The target, a DUF1579 domain-containing protein from Acidobacteriota: MTNLVRIICLAVFVFQQQPSRPTQPTDPMPPPNLDYFVGSWEFDWNVPESPLGPAGKMKGTETYRKVLSGQMYESEIKGEGPDGQFQGRAITSYDDKEKLVSRYELFSFGLSTFKSGTIGGDLGGYYTIFWESAPIKKGGHTVKLKGKTQMLSPAHYRLLTEISVDGGPYTSLGNPWFRKVDAKPGQ

The starting design, a 64-residue helical minibinder: SIEKIKEQLEKMKEGAEAGVSEEEMKKLLNEMVELVYEVMSDEAEKLLDEAVEIYMEYLERMRQ

The site combines a patch of the target's strands, carrying L152, H156, R158, W177 and R179, with a loop that includes D122, L123, G124 and Y126. The binder meets it with helices 2 and 3. Binder residues V33, V36, Y37, M40 and L48 gather around the target's W177, while L29, V52, Y55 and M56 lie against its L123. Among the polar links, the binder's E45 and D49 pair with R158, E34 with H156, and R63 with D122.

All structures and outcomes here are model predictions, and experiments might show something different. Each trial makes one or more swaps in the incumbent, the best design so far, and is judged against it.

Trial 1, E45D, is predicted to diminish binding. From helix 3, the glutamate forms a salt bridge with the target's R158 and both hydrogen-bonds to W177 and rests against it. Aspartate keeps only the hydrogen bond. The charge is the same but the side chain is one carbon shorter, so reduced reach is a plausible cause.

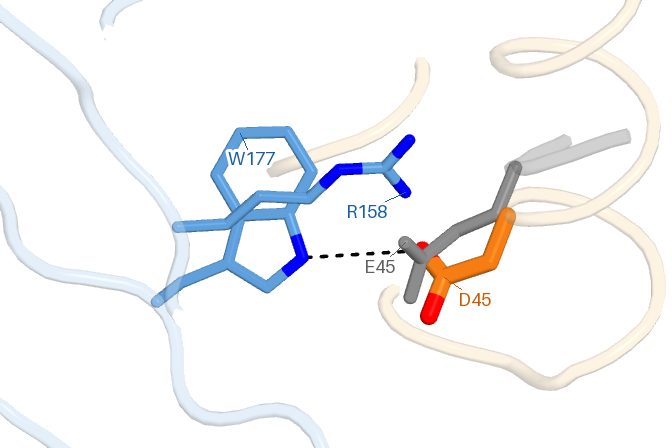
E45D beside the target's R158 and W177, with the old side chain in gray, the new one in orange and target residues in blue. In every panel, a dashed line is a polar contact in that particular model; the discussion ignores those that don't recur across predictions.

Trial 2 is L59F, which the model finds harmless. Late in helix 3, the leucine lies against the target's D122. The larger phenylalanine meets the target's R21 instead, and the binder's R63 loses its salt bridge to D122. This end of the helix seems able to trade partners at little cost.

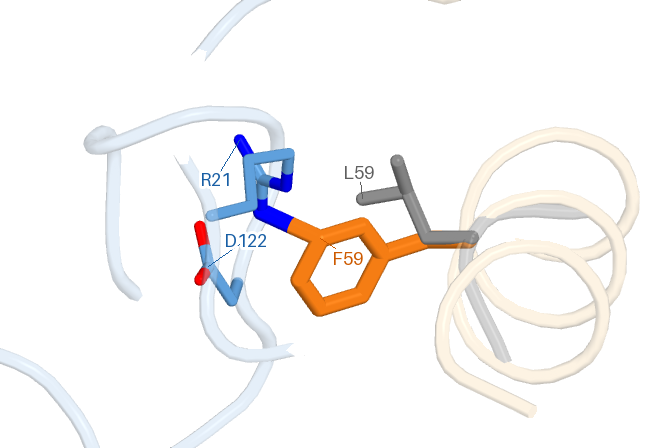
L59F with the target's R21 and D122, the old binder laid onto the new pose.

In trial 3, R63S leaves predicted binding about where it was. Serine, near the end of helix 3, cannot make arginine's salt bridge with D122 and only grazes the target's R21. Charge pairs at the rim of an interface compete with water and often contribute little, which may be the case here.

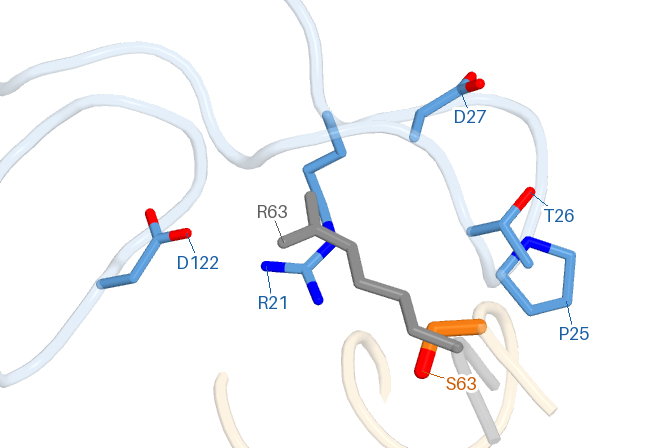
R63S with the target's R21, P25, T26, D27 and D122.

With Y37F, in trial 4, the modelled interface deteriorates. Phenylalanine retains the tyrosine's contacts from helix 2 to the target's H156, W177 and R179, but the binder's nearby E34 loses its hydrogen bond to H156. Since the swap removes only a hydroxyl, that group may help organize this polar corner.

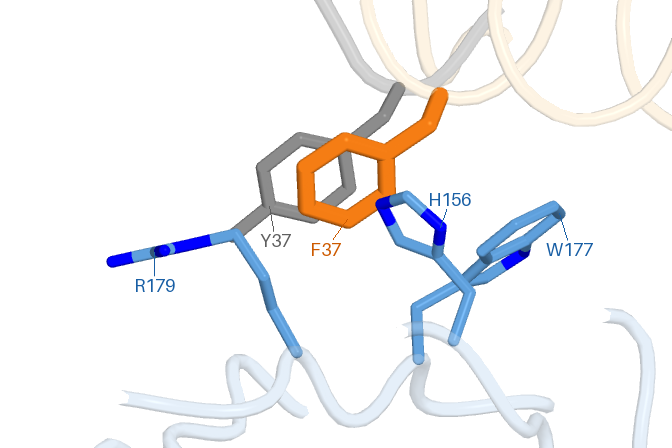
Y37F among the target's H156, W177 and R179.

Trial 5, L29H, brings a predicted gain. On helix 2, leucine offers only a nonpolar contact with the target's L123. Histidine keeps that contact and adds a hydrogen bond to the backbone of L152. A ring that can both cover a leucine and satisfy a backbone polar group may explain the benefit. The H29 design becomes the incumbent.

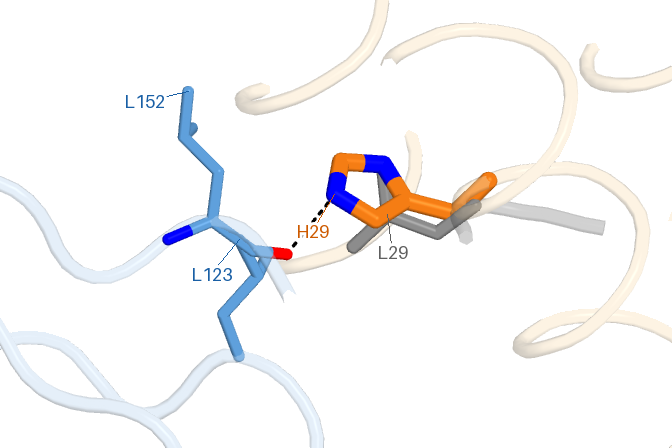
L29H with the target's L123 and L152.

Trial 6 tries L59T, and the prediction hardly moves. In this incumbent, L59 touches the target's L123. The smaller, polar threonine sits against D122 and hydrogen-bonds to the backbone of G124, while the binder's Y55 and M56 gain contacts with G124 and L123. The new contacts apparently just offset what leucine supplied, and the swap is not kept.

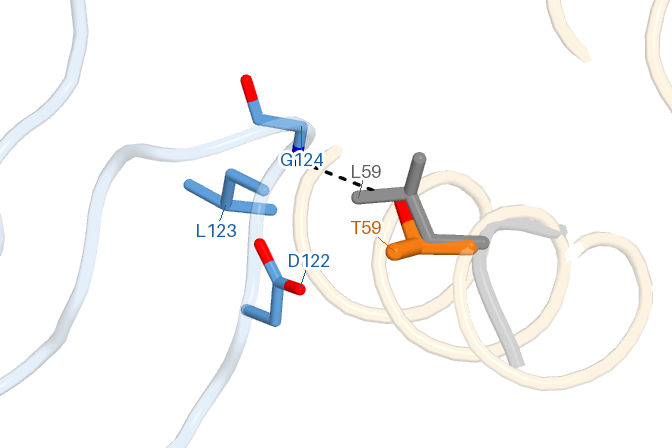
L59T with the target's D122, L123 and G124, the old binder laid onto the new pose.

Trial 7 combines L48M+L59T and is predicted to boost binding. On helix 3, L48 lies against the target's L152 and W177, whereas the longer, more flexible methionine spans W177 and R158. T59 exchanges leucine's contact with L123 for one with D122, including a hydrogen bond to its backbone. Elsewhere, the binder's Y55 reaches G124 and H29 leaves L123.

Because L59T alone made no difference, the gain probably needs M48, perhaps for its fit between tryptophan and arginine. L48M is not tested alone, however, so the two swaps may cooperate. Both pass into the new incumbent.

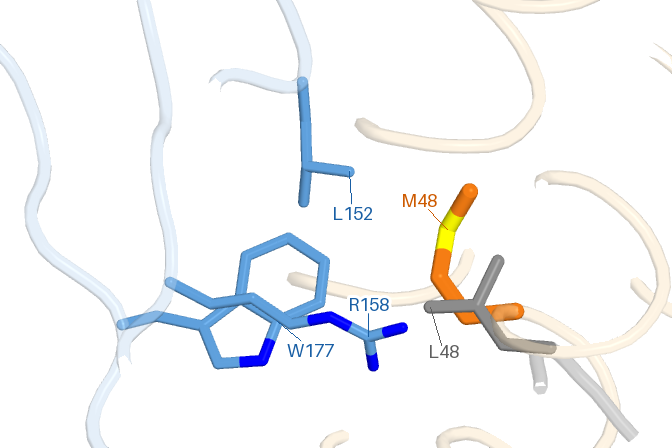
L48M with the target's L152, R158 and W177.

E10K, in trial 8, is predicted to be harmless. Position 10 is on helix 1, where neither glutamate nor lysine makes a lasting contact with the target, so reversing the charge has little to disturb. The binder's distant R63 picks up a contact with the target's M29, to no evident effect.

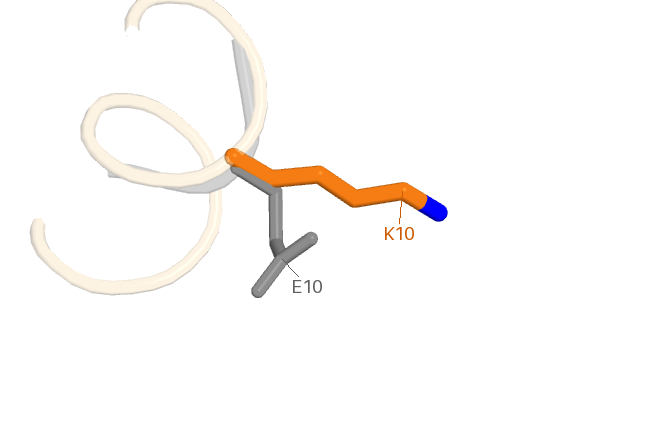
E10K, with no target residue close enough to be drawn.

Trial 9, D49H, produces a large predicted loss. The aspartate on helix 3 forms a salt bridge with the target's R158, which histidine only brushes. The hydrogen bond from the binder's E34 to H156 also disappears. Histidine is bulkier and mostly uncharged, so it is probably a poor substitute for a compact carboxylate facing an arginine.

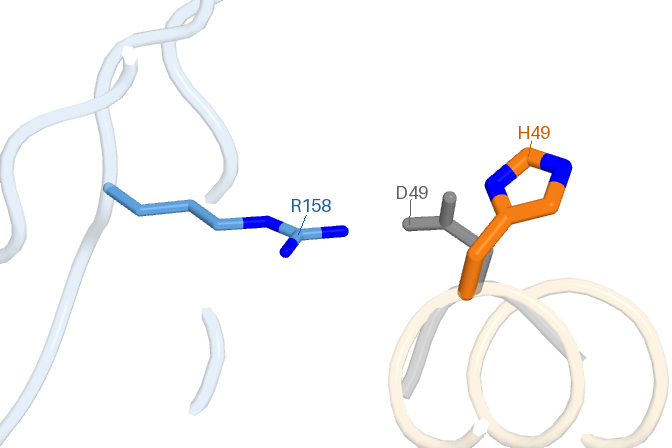
D49H beside the target's R158.

In trial 10, E45R is neutral by the model. Arginine gives up the glutamate's salt bridge with R158 and its contacts with W177, and hydrogen-bonds to the backbone of the target's N175 instead. The E45 salt bridge is therefore dispensable, at least in this incumbent. A long side chain may be able to find another partner, an option the short aspartate of trial 1 may have lacked.

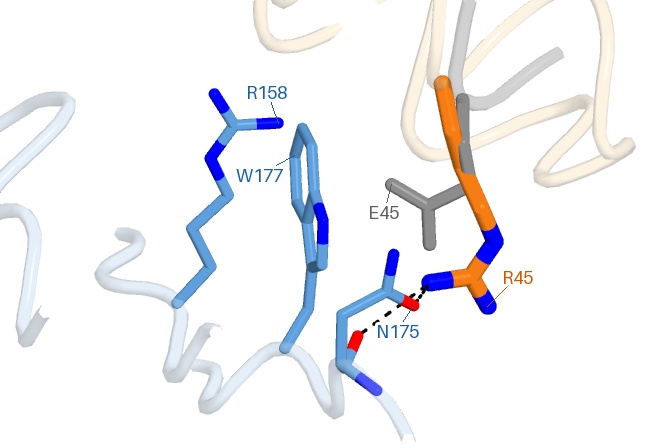
E45R with the target's R158, N175 and W177.

Trial 11, D49W, makes the design far less likely to bind, by the model. Tryptophan lies against the target's Q150 in place of the salt bridge to R158, the binder shifts its pose, and E34 again loses H156. Two different rings now give the same result at position 49. Both remove the negative charge and add bulk, so either change could be responsible.

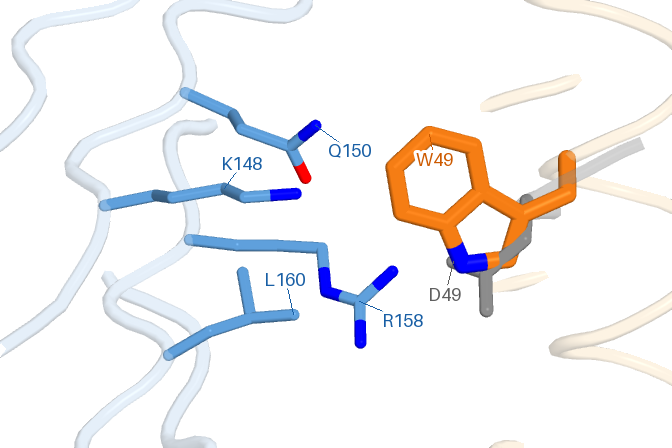
D49W with the target's K148, Q150, R158 and L160.

Trial 12 is Y37Q, a predicted loss. Glutamine still touches the target's H156 and W177 but no longer reaches R179, and the hydrogen bond between the binder's E34 and H156 goes, as it did with phenylalanine. Neither a plain ring nor a flexible polar group replaces tyrosine, suggesting that this spot uses ring and hydroxyl together.

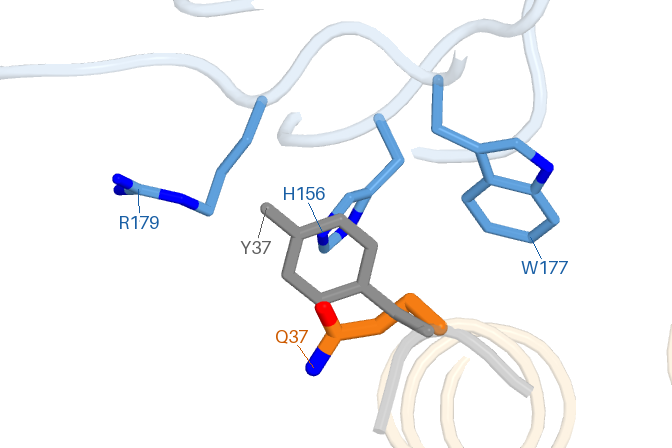
Y37Q among the target's H156, W177 and R179.

M40I, in trial 13, has no appreciable effect on predicted binding. In the loop between helices 2 and 3, methionine and isoleucine both rest against the target's W177. Nonpolar cover for the tryptophan seems sufficient here, whether the side chain is straight or branched. The incumbent keeps M40.

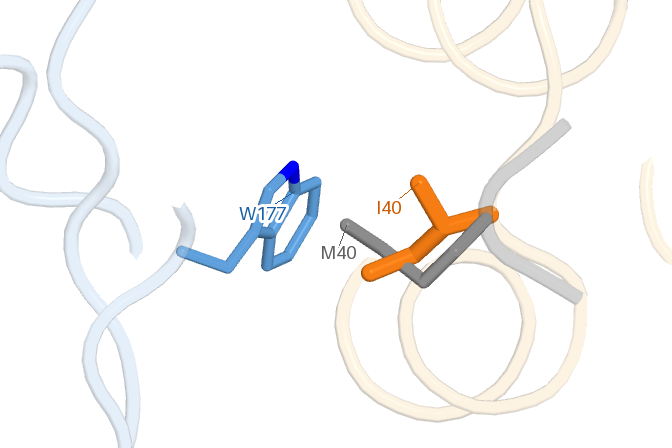
M40I beside the target's W177.

With N30H, in trial 14, the modelled interface improves. The asparagine on helix 2 only skims the target's L152, S153 and P154. Histidine settles against Y126, S153 and P154, and the binder's K26 gains contact with Y126 too. A flat ring suits tyrosine and proline neighbours, and filling this loosely occupied spot seems to outweigh the contacts lost between E45 and W177 and between Y55 and G124. H30 joins the incumbent.

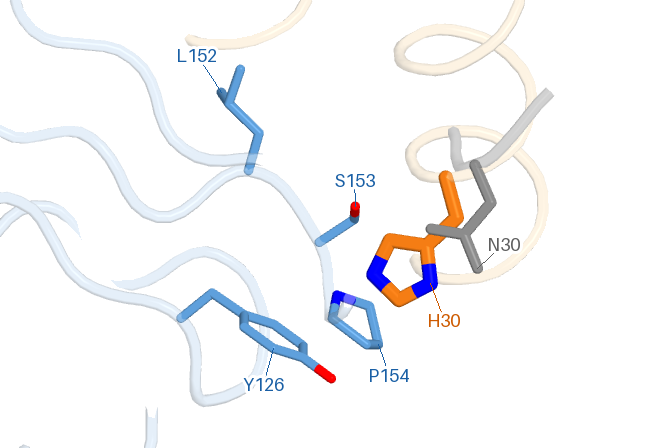
N30H with the target's Y126, L152, S153 and P154.

Trial 15, H29L+T59L, leaves the design about as likely to bind, by the model. Both swaps restore starting residues. By now H29 is only in marginal contact with the target's L123 and L152, and leucine returns to L123. L59 gives up threonine's backbone hydrogen bond to D122 but touches both D122 and L123.

Histidine's earlier advantage at position 29 may have faded as its surroundings changed, or the two reversions may offset each other. The incumbent retains H29 and T59.

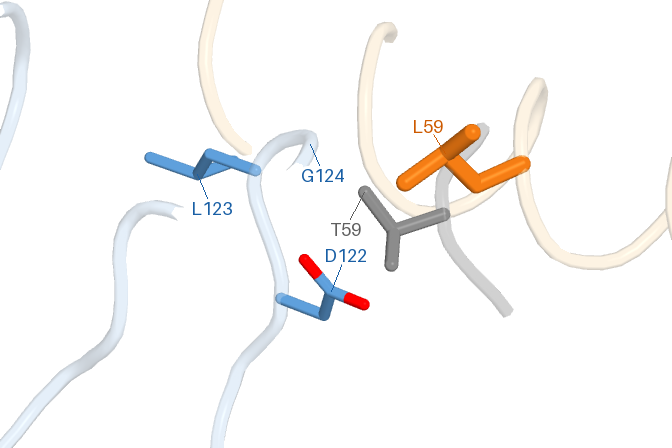
T59L with the target's D122, L123 and G124.

In trial 16, E34Q+Y37Q is predicted to be harmful. On helix 2, Q34 keeps only a faint contact with the target's H156 where glutamate made a hydrogen bond, and Q37 again falls short of R179. Y37Q was already a predicted loss in an earlier incumbent, and it broke the same hydrogen bond, so this pair cannot tell us what E34 is worth by itself.

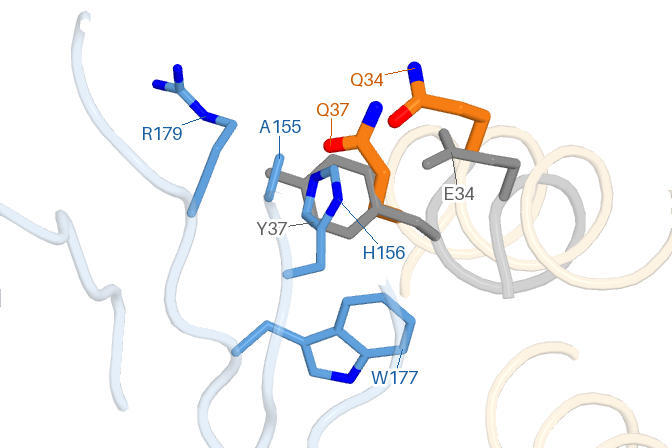
E34Q+Y37Q with the target's A155, H156, W177 and R179.

Trial 17, V52E, is predicted to diminish binding sharply. The valine on helix 3 sits against the target's L123, while glutamate lies against L152. Other binder contacts rearrange: K26 loses Y126, M56 loses G121, and T59 loses its hydrogen bond to D122, although H29 gains L152 and E45 regains its fit against W177. The likely cost is placing a charge among leucines, where it sheds water without finding a partner.

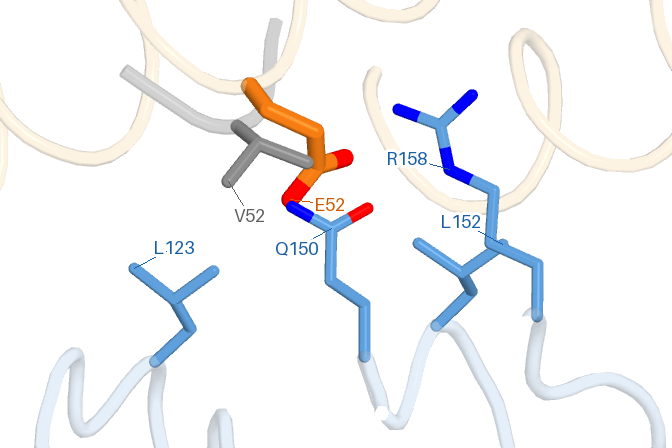
V52E with the target's L123, Q150, L152 and R158.

The best design overall is the incumbent from trial 14, which carries L29H+N30H+L48M+L59T. The model is confident in its interface and finds it far more likely to bind than the starting design.

Its sequence: SIEKIKEQLEKMKEGAEAGVSEEEMKKLHHEMVELVYEVMSDEAEKLMDEAVEIYMEYTERMRQ

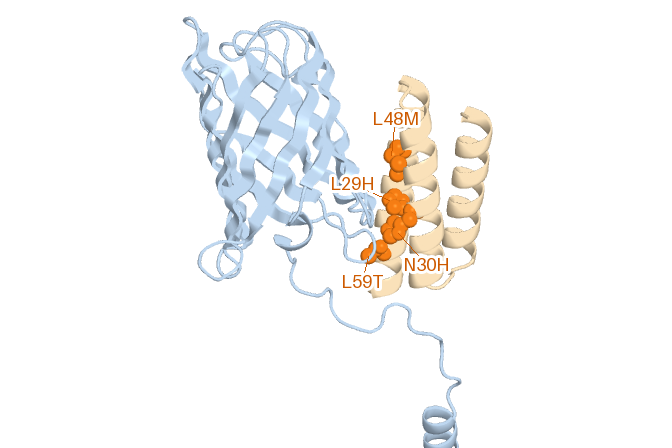
The whole final complex, with the target in pale blue, the binder in pale orange and the side chains that differ from the start as orange spheres.

For this target, the predictions favor nonpolar cover over W177, L152 and L123, with polar partners for R158 and H156. On the binder, the strongest preferences are for aspartate at 49, facing R158, and a small nonpolar residue such as valine at 52, against L123. Tyrosine is favored at 37, across H156, W177 and R179, and histidine at 30, against Y126 and P154. Methionine at 48 also looks useful, though its support comes from a double swap. V33 and V36 help cover W177, and E34 bonds to H156, but none is tested alone.

Other positions allow more choice. Position 40 accepts methionine or isoleucine, and 45 accepts a long side chain, glutamate or arginine. Histidine at 29 gives a predicted gain early on but may not be needed in the final setting. Positions 10, 59 and 63 tolerate every replacement tried. The predictions argue most strongly against bulky rings in place of D49 and a negative charge at 52, and also against replacing Y37 with phenylalanine or glutamine, or shortening E45 to aspartate.